Q: The target is large ribosomal subunit protein bL17 from Candidatus Saccharibacteria.

Target sequence: MHRHGYKGRKFGRERDQRRALMKGLATSLVEHGKIETTLPKAKELVRYIEKLITKAKKGDLHNRRLVISGLSTQAAAYKLVDEIAPQLGGRTSGHVRVTRTRLRVGDAAQMATIEFVDELKPAGKETK

Starting minibinder sequence: GEAERRERRRREEAEMLRWRIGILRRYAERGSPNFEKYARWVRERIEFPEVLRPFERAYRRLKRVHERAQQ

In silico complex, binder last:
């Protein structure tokens, strides 16, 4: 494969851009409980968020820091670790589901919703 | 050293507990069915007895708040 000479720079930038996209989508999912995006992005987001959920369920400071680094805001990380994860019960995987919805106007991209499978009780608002 | 690493972990756990008591208070004030589940979840994740004791004091106070809010 003749591309290996560029691999770190070029693929690194694309990987950084893709991670930033997943980070933003994951943050939106955590904040809203359900989001819509393209089907390929939703499928990738499943893998991304499941890894974060695994860390969130551990609930220690080390794993909370890993969750913080994987989301765009500390508030979303705290919500995932301390509000969402405790409600996910004994599940080991399959915490979110993807449902195909519509075709996007313009490019006809297949859209999908991604949402938590478990019904999450309303989180308390920040006191004070 | 090892003693320094242990002390750092203890301080970090205490810091997390302060924040988690805030969340537990919110559940208690709302009368949330998540109160006991969250309290149990937090308790299971406390490694240091020095952190567990203040948690248990806070839990006892907030349990009374929670019981009132459910009425």

A: All structures and binding outcomes here are computational predictions, and none has been measured.

Q: E12R/Y38R on the starting binder: good idea or bad idea for binding?

A: Bad idea; predicted binding drops sharply. In the starting design, E12 on the binder's first helix lies against target L61 and forms a salt bridge with target R65. Y38, on its second helix, hydrogen-bonds to target D82 and rests on target P86. With both changed to arginine, the binder cannot be placed reliably, and either substitution could be responsible.

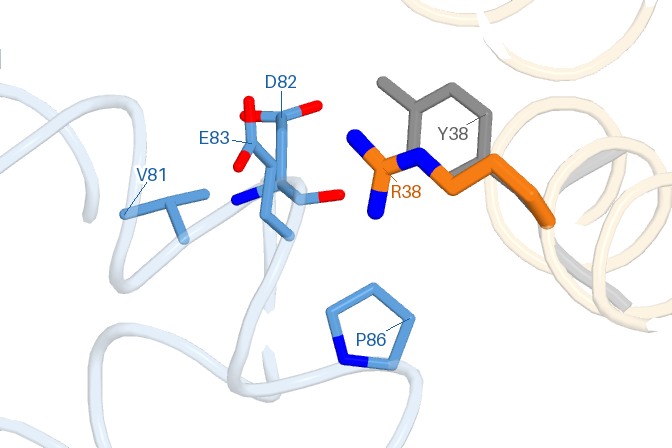
Y38R is overlaid on the earlier pose near target V81, D82, E83 and P86, with the old side chain gray, the new one orange and target residues blue. Here and below, any dashes link polar atoms that lie close in one sampled model; the text follows the consensus of the predictions, so the two can differ.

Q: Classify E12R alone as affinity-enhancing, affinity-reducing or neutral.

A: Strongly affinity-reducing, by prediction. This substitution is enough to leave the binding mode uncertain. A positive side chain replaces the acid that pairs with target R65, so attraction probably turns into repulsion.

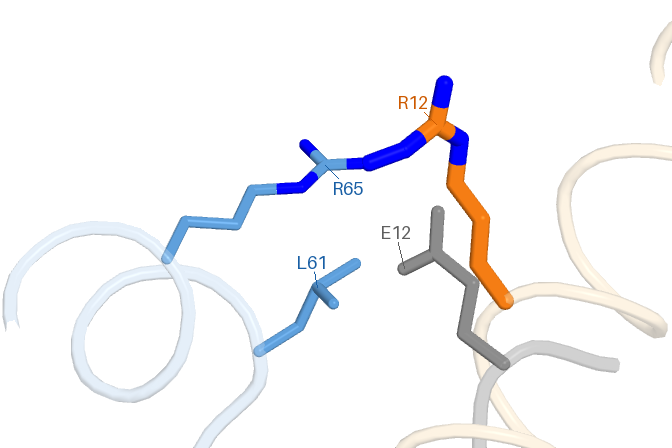
E12R is shown with target L61 and R65.

Q: How would you categorise E12Q?

A: Affinity-reducing in the prediction, though less severely. Glutamine is about the size of glutamate but cannot form the salt bridge to target R65, and no dependable pose emerges. Together with E12R, this suggests that the negative charge itself matters.

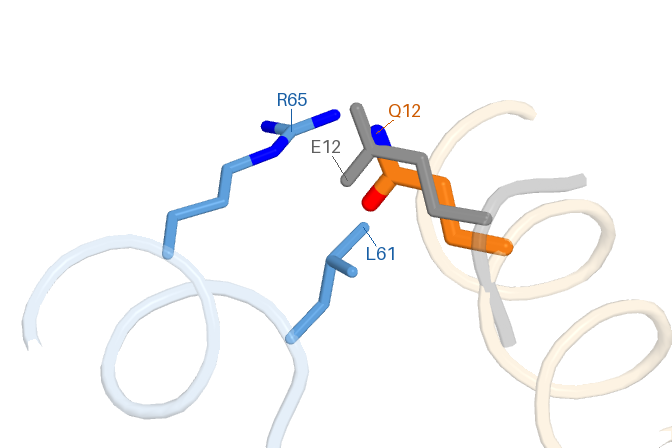
E12Q is shown beside target L61 and R65.

Q: Rate Y27H/Y38H: helps, hurts or neutral?

A: It hurts predicted binding badly, so the start remains the running best. Binder Y27 only grazes target D82, E83 and Q87, while binder Y38 has firmer contacts with target D82 and P86. The variant has no clear placement. Histidine may be too short to stand in for tyrosine, but the two effects cannot be separated.

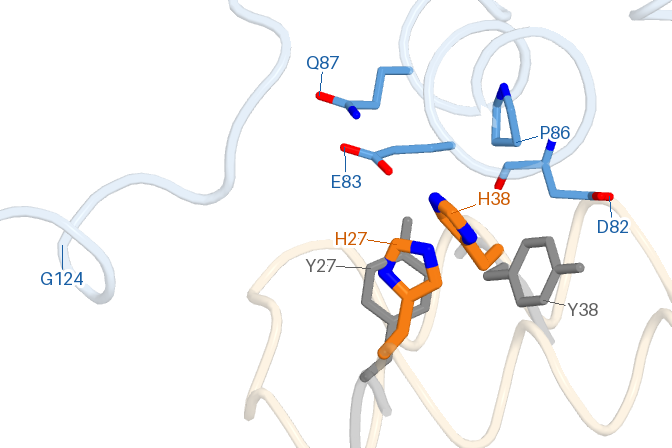
Y27H/Y38H is shown with target D82, E83, P86, Q87 and G124.

Q: How does W19H alter the interaction?

A: The predicted interaction is greatly enhanced, and W19H is carried forward. On the first helix, tryptophan lies against target Y78 and D82, whereas histidine keeps only the Y78 contact. Binder Y38 now hydrogen-bonds to the backbone of target D82, although it no longer presses against that residue. Binder R45 loses its bond to the target K57 backbone, and binder R20 comes near the like-charged target R64. A smaller ring may ease crowding around D82, but these mixed changes do not clearly explain so large a gain.

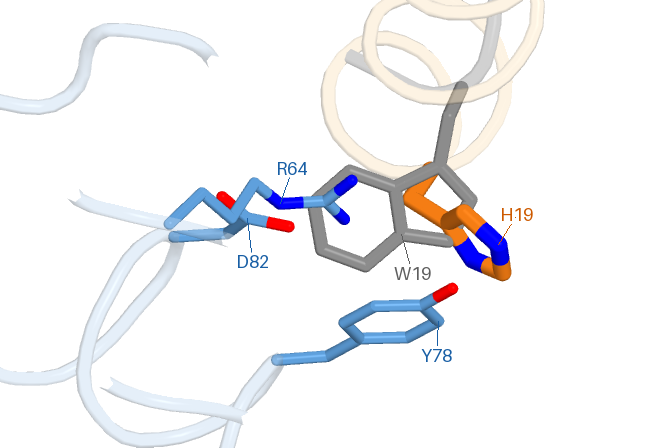
W19H is shown with target R64, Y78 and D82.

Q: Is binding preserved, improved or reduced following E12D/Y27F?

A: Much reduced, as modelled against the new running best. Aspartate keeps the contact with target L61 and the salt bridge to target R65. Binder Y27 now leans on target A123, but phenylalanine makes no lasting contact, and neighbouring binder R26 lets go of target A123 and G124. That points toward the missing tyrosine hydroxyl, without isolating it.

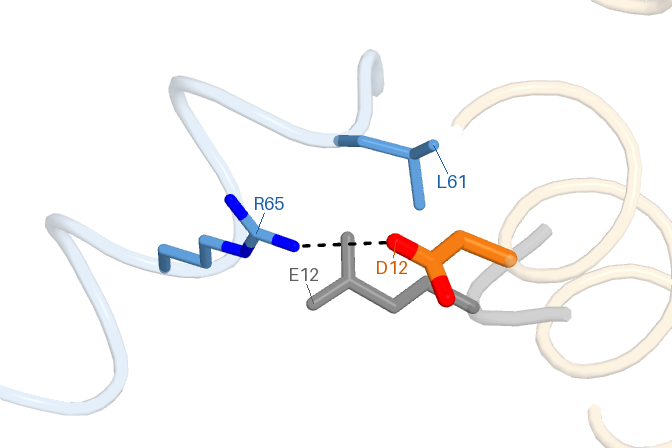
E12D is shown with target L61 and R65.

Q: Y38F/R45E: good idea or bad idea?

A: Bad idea; computed binding falls steeply, with no trustworthy pose. Both original residues reach from the second helix to the target backbone, Y38 bonding to D82 and R45 to K58. Phenylalanine lacks the hydroxyl, and glutamate cannot donate a hydrogen bond to a backbone carbonyl, so two anchors plausibly disappear together.

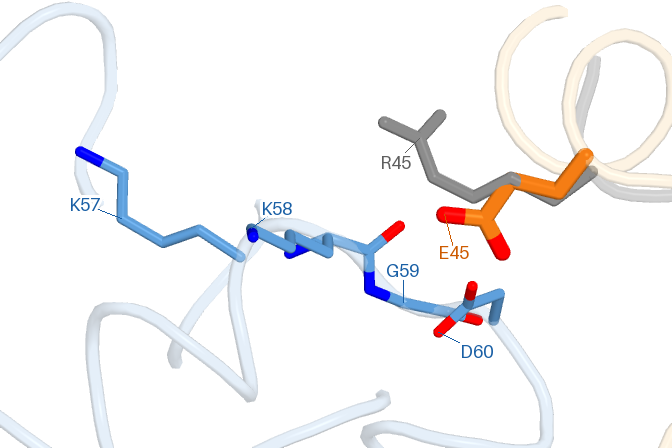
R45E is overlaid on the earlier pose near target K57, K58, G59 and D60.

Q: How does M16R/Y27G classify?

A: As strongly affinity-reducing in the model. Binder M16 nestles against target L61 and R64, and binder Y27 against target A123, but the variant's position is unresolved. Arginine would bring positive charge next to R64, while glycine removes the ring and tends to destabilise helices. Either could account for the loss.

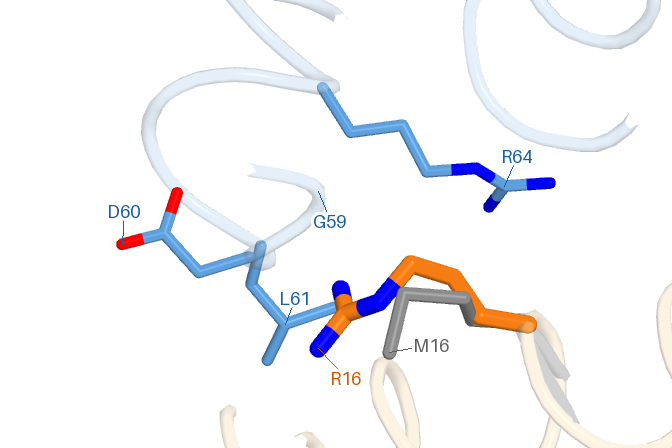
M16R is overlaid on the earlier pose near target G59, D60, L61 and R64.

Q: Categorise I23T/R30L: enhancing, reducing or neutral?

A: Reducing, with a large predicted loss of affinity. Along the first helix, I23 meets target D82 and E83, and R30 meets target G124. Threonine is smaller, more polar and less suited to a helix, while leucine gives up arginine's reach and charge. No convincing complex forms to show which matters more.

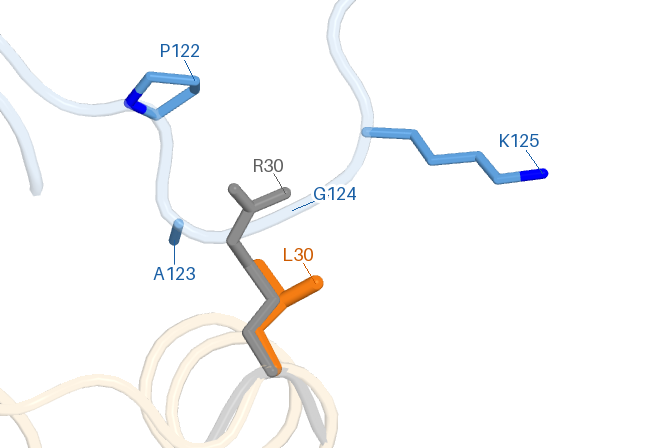
R30L is overlaid on the earlier pose near target P122, A123, G124 and K125.

Q: Does R20Y help, hurt or do neither?

A: It is predicted to hurt a great deal. Binder R20, midway along the first helix, forms a salt bridge with target D82 and a hydrogen bond to the target G59 backbone. Tyrosine has no charge to offer, and the variant finds no settled pose. Those interactions apparently outweigh any cost of holding an arginine near target R64.

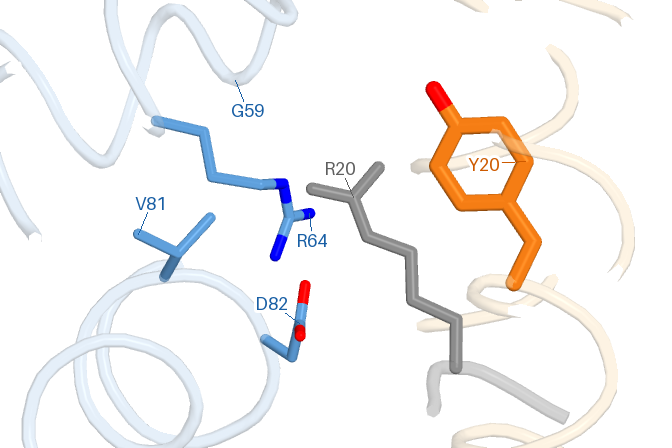
R20Y is shown with target G59, R64, V81 and D82.

Q: State how N34R alters the interaction.

A: The modelled interaction is enhanced, making W19H/N34R the running best. On the second helix, asparagine has no consistent target contact, and arginine only brushes target Q87. A long, positive side chain might suit the acidic residues in this region of the target, but that faint contact alone does not explain the gain.

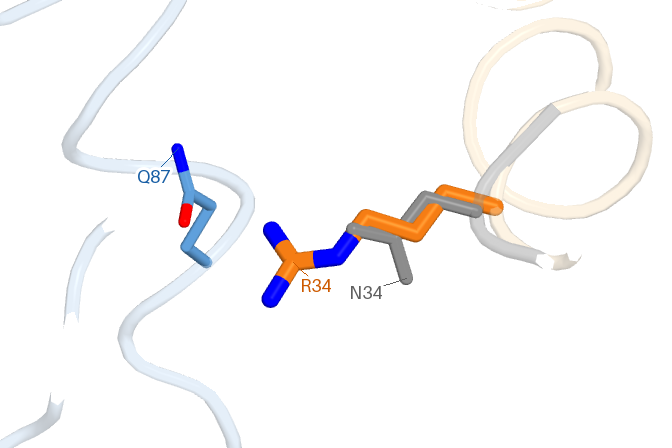
N34R is shown with target Q87.

Q: Does M16Q/R20K preserve, improve or reduce binding?

A: It reduces predicted binding heavily and leaves the pose in doubt. Glutamine puts a polar amide where methionine fits against target L61 and R64. Lysine keeps the positive charge but lacks the broad guanidinium group that probably lets arginine reach both target D82 and G59. This step does not tell their costs apart.

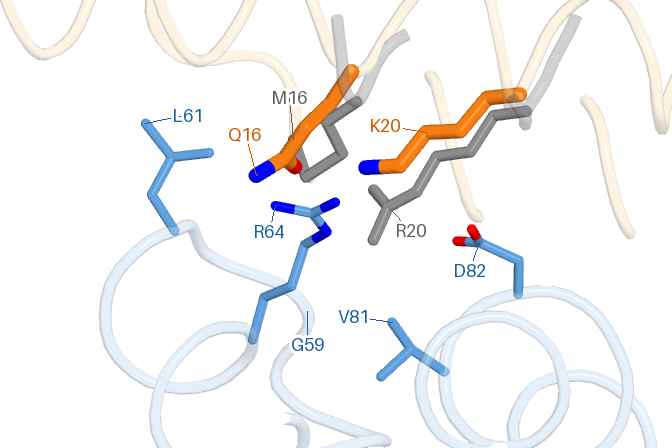
M16Q/R20K is shown with target G59, L61, R64, V81 and D82.

Q: Is E13F/R45A a good idea for binding or a bad one?

A: A bad one; expected binding drops. On the first helix, phenylalanine sits against target L61, which glutamate hardly reaches, and binder E47 gains contacts with target D60 and L61. However, alanine loses arginine's hydrogen bond to the target K58 backbone and only skims target G59, which binder W41 also leaves. The weaker hold on this stretch seems to outweigh the added contacts.

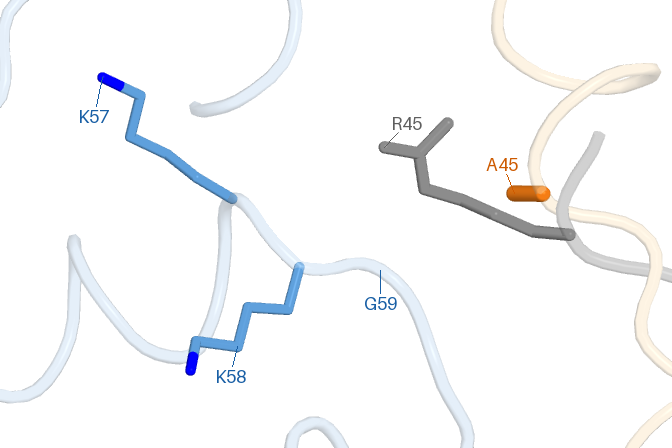
R45A is shown with target K57, K58 and G59.

Q: Classify the R9D variant.

A: About neutral in predicted affinity, so it is not kept. Early in the first helix, arginine makes marginal contact with target L61, whereas aspartate settles against it and forms a salt bridge with target R65. Binder E12 already pairs with R65, which may be why a second acid adds little.

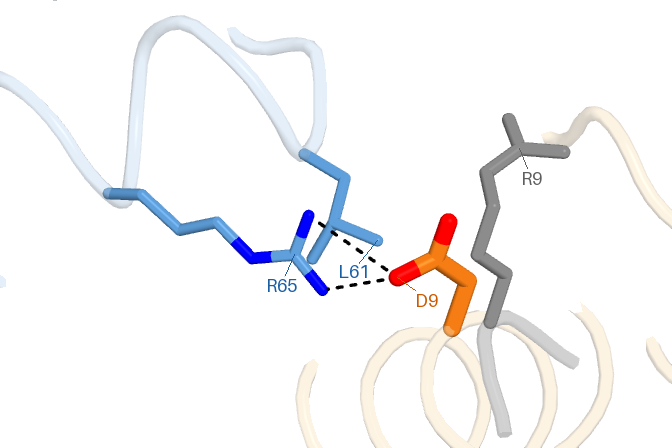
R9D is shown with target L61 and R65.

Q: Which category does M16L/R34N fall into?

A: Affinity-reducing, by a wide computed margin. Leucine touches target L61 and R64 just as methionine does, and asparagine lightly brushes target Q87 and K121, so the contacts explain little. Undoing N34R probably accounts for some of the loss. Branched leucine may also fit less well than flexible methionine, though no step tests it alone.

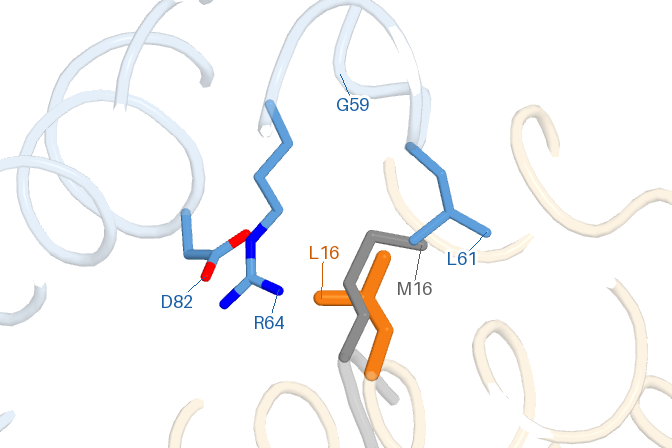
M16L is shown with target G59, L61, R64 and D82.

Q: Rate E12D/R30A: helps, hurts or neutral?

A: It helps predicted binding, and both substitutions join the running best. Binder D12 retains the contacts with target L61 and R65. At position 30, arginine's hydrogen bond to the target E126 backbone gives way to alanine lying against target G124. Binder R26 gains a salt bridge to target E83 and binder R34 reaches target E126, while some contacts go, including a hydrogen bond that binder H19 makes to target D82 in the preceding best. Since E12D also appears in a losing pair, alanine making room for its neighbours is a plausible but unproven explanation.

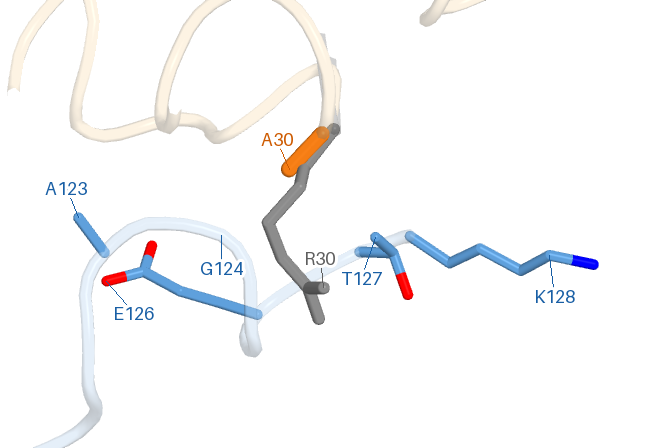
R30A is shown with target A123, G124, E126, T127 and K128.

Q: What does E13Y do to the interaction?

A: It leaves the predicted strength essentially unaltered and is not carried forward. Tyrosine makes fuller contact with target L61 than glutamate does. Binder H19 and R34 gain hydrogen bonds to target D82 and Q87, respectively, but binder R26 loses its salt bridge to target E83. These changes may roughly cancel.

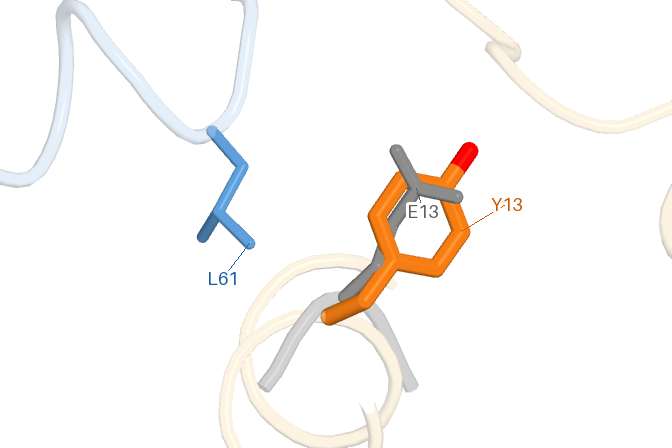
E13Y is shown with target L61.

Q: Is binding preserved, improved or reduced following P33Y?

A: Greatly reduced, according to the prediction. In the loop between the binder's helices, proline scarcely meets target E126, while tyrosine presses against it. The pose shifts: binder R34 bonds to the backbone of target K121 and P122, binder S32 loses its hydrogen bond to E126, and binder H19 comes away from target D82. Proline's rigidity may hold the loop in a shape that suits the wider interface.

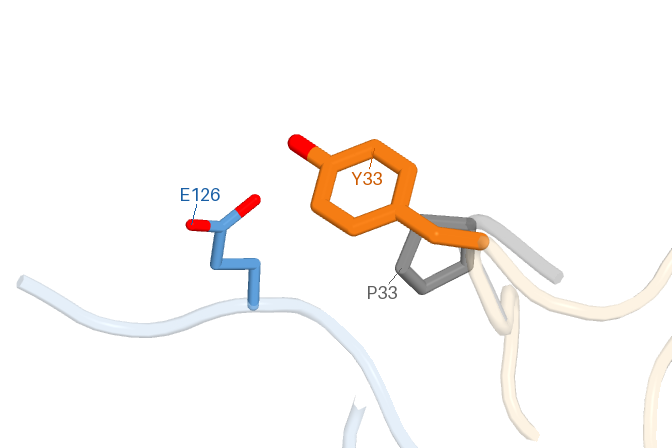
P33Y is shown near target E126, with the old binder overlaid on the new pose.

Q: Which design ranks best overall?

A: The one carrying E12D/W19H/R30A/N34R. It has a confidently modelled interface and is predicted to bind far better than the start.

Its sequence is: GEAERRERRRRDEAEMLRHRIGILRRYAEAGSPRFEKYARWVRERIEFPEVLRPFERAYRRLKRVHERAQQ

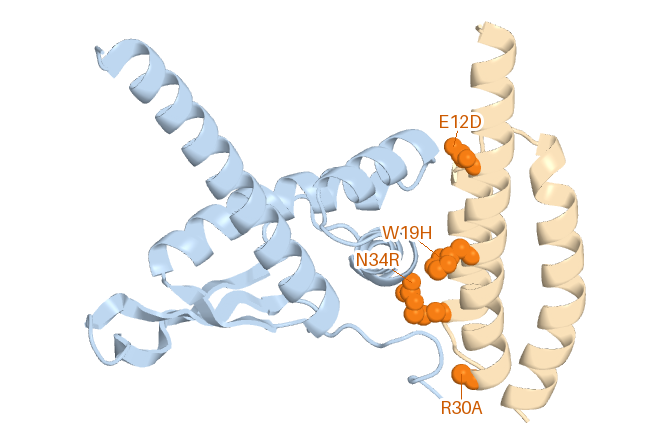
The whole final complex is shown with the target pale blue, the binder pale orange and the E12D/W19H/R30A/N34R side chains as orange spheres.

Q: What does this target want from a binder?

A: On the binder's first helix, the predictions favor an acid at 12 facing target R65, histidine over tryptophan at 19 beside target Y78, and arginine at 20 linking target D82 and G59. On the second, they favor arginine at 34 near target Q87, preceded by proline at 33 in the loop. Single substitutions support each of these.

With less certainty, because the evidence comes from pairs, they favor binder M16 against target L61 and R64, I23 against target D82, Y27 against target A123, and a small residue at 30 by target G124. They also favor keeping binder Y38 and R45 as hydrogen-bond donors to the target backbone.

They argue against removing or reversing the charge at binder position 12, replacing R20, stripping out those donors, or swapping the loop proline for a bulky ring. Extra contact with target L61 from binder positions 9 or 13 brings no predicted gain in these variants, so a new contact has to be weighed against whatever shifts around it.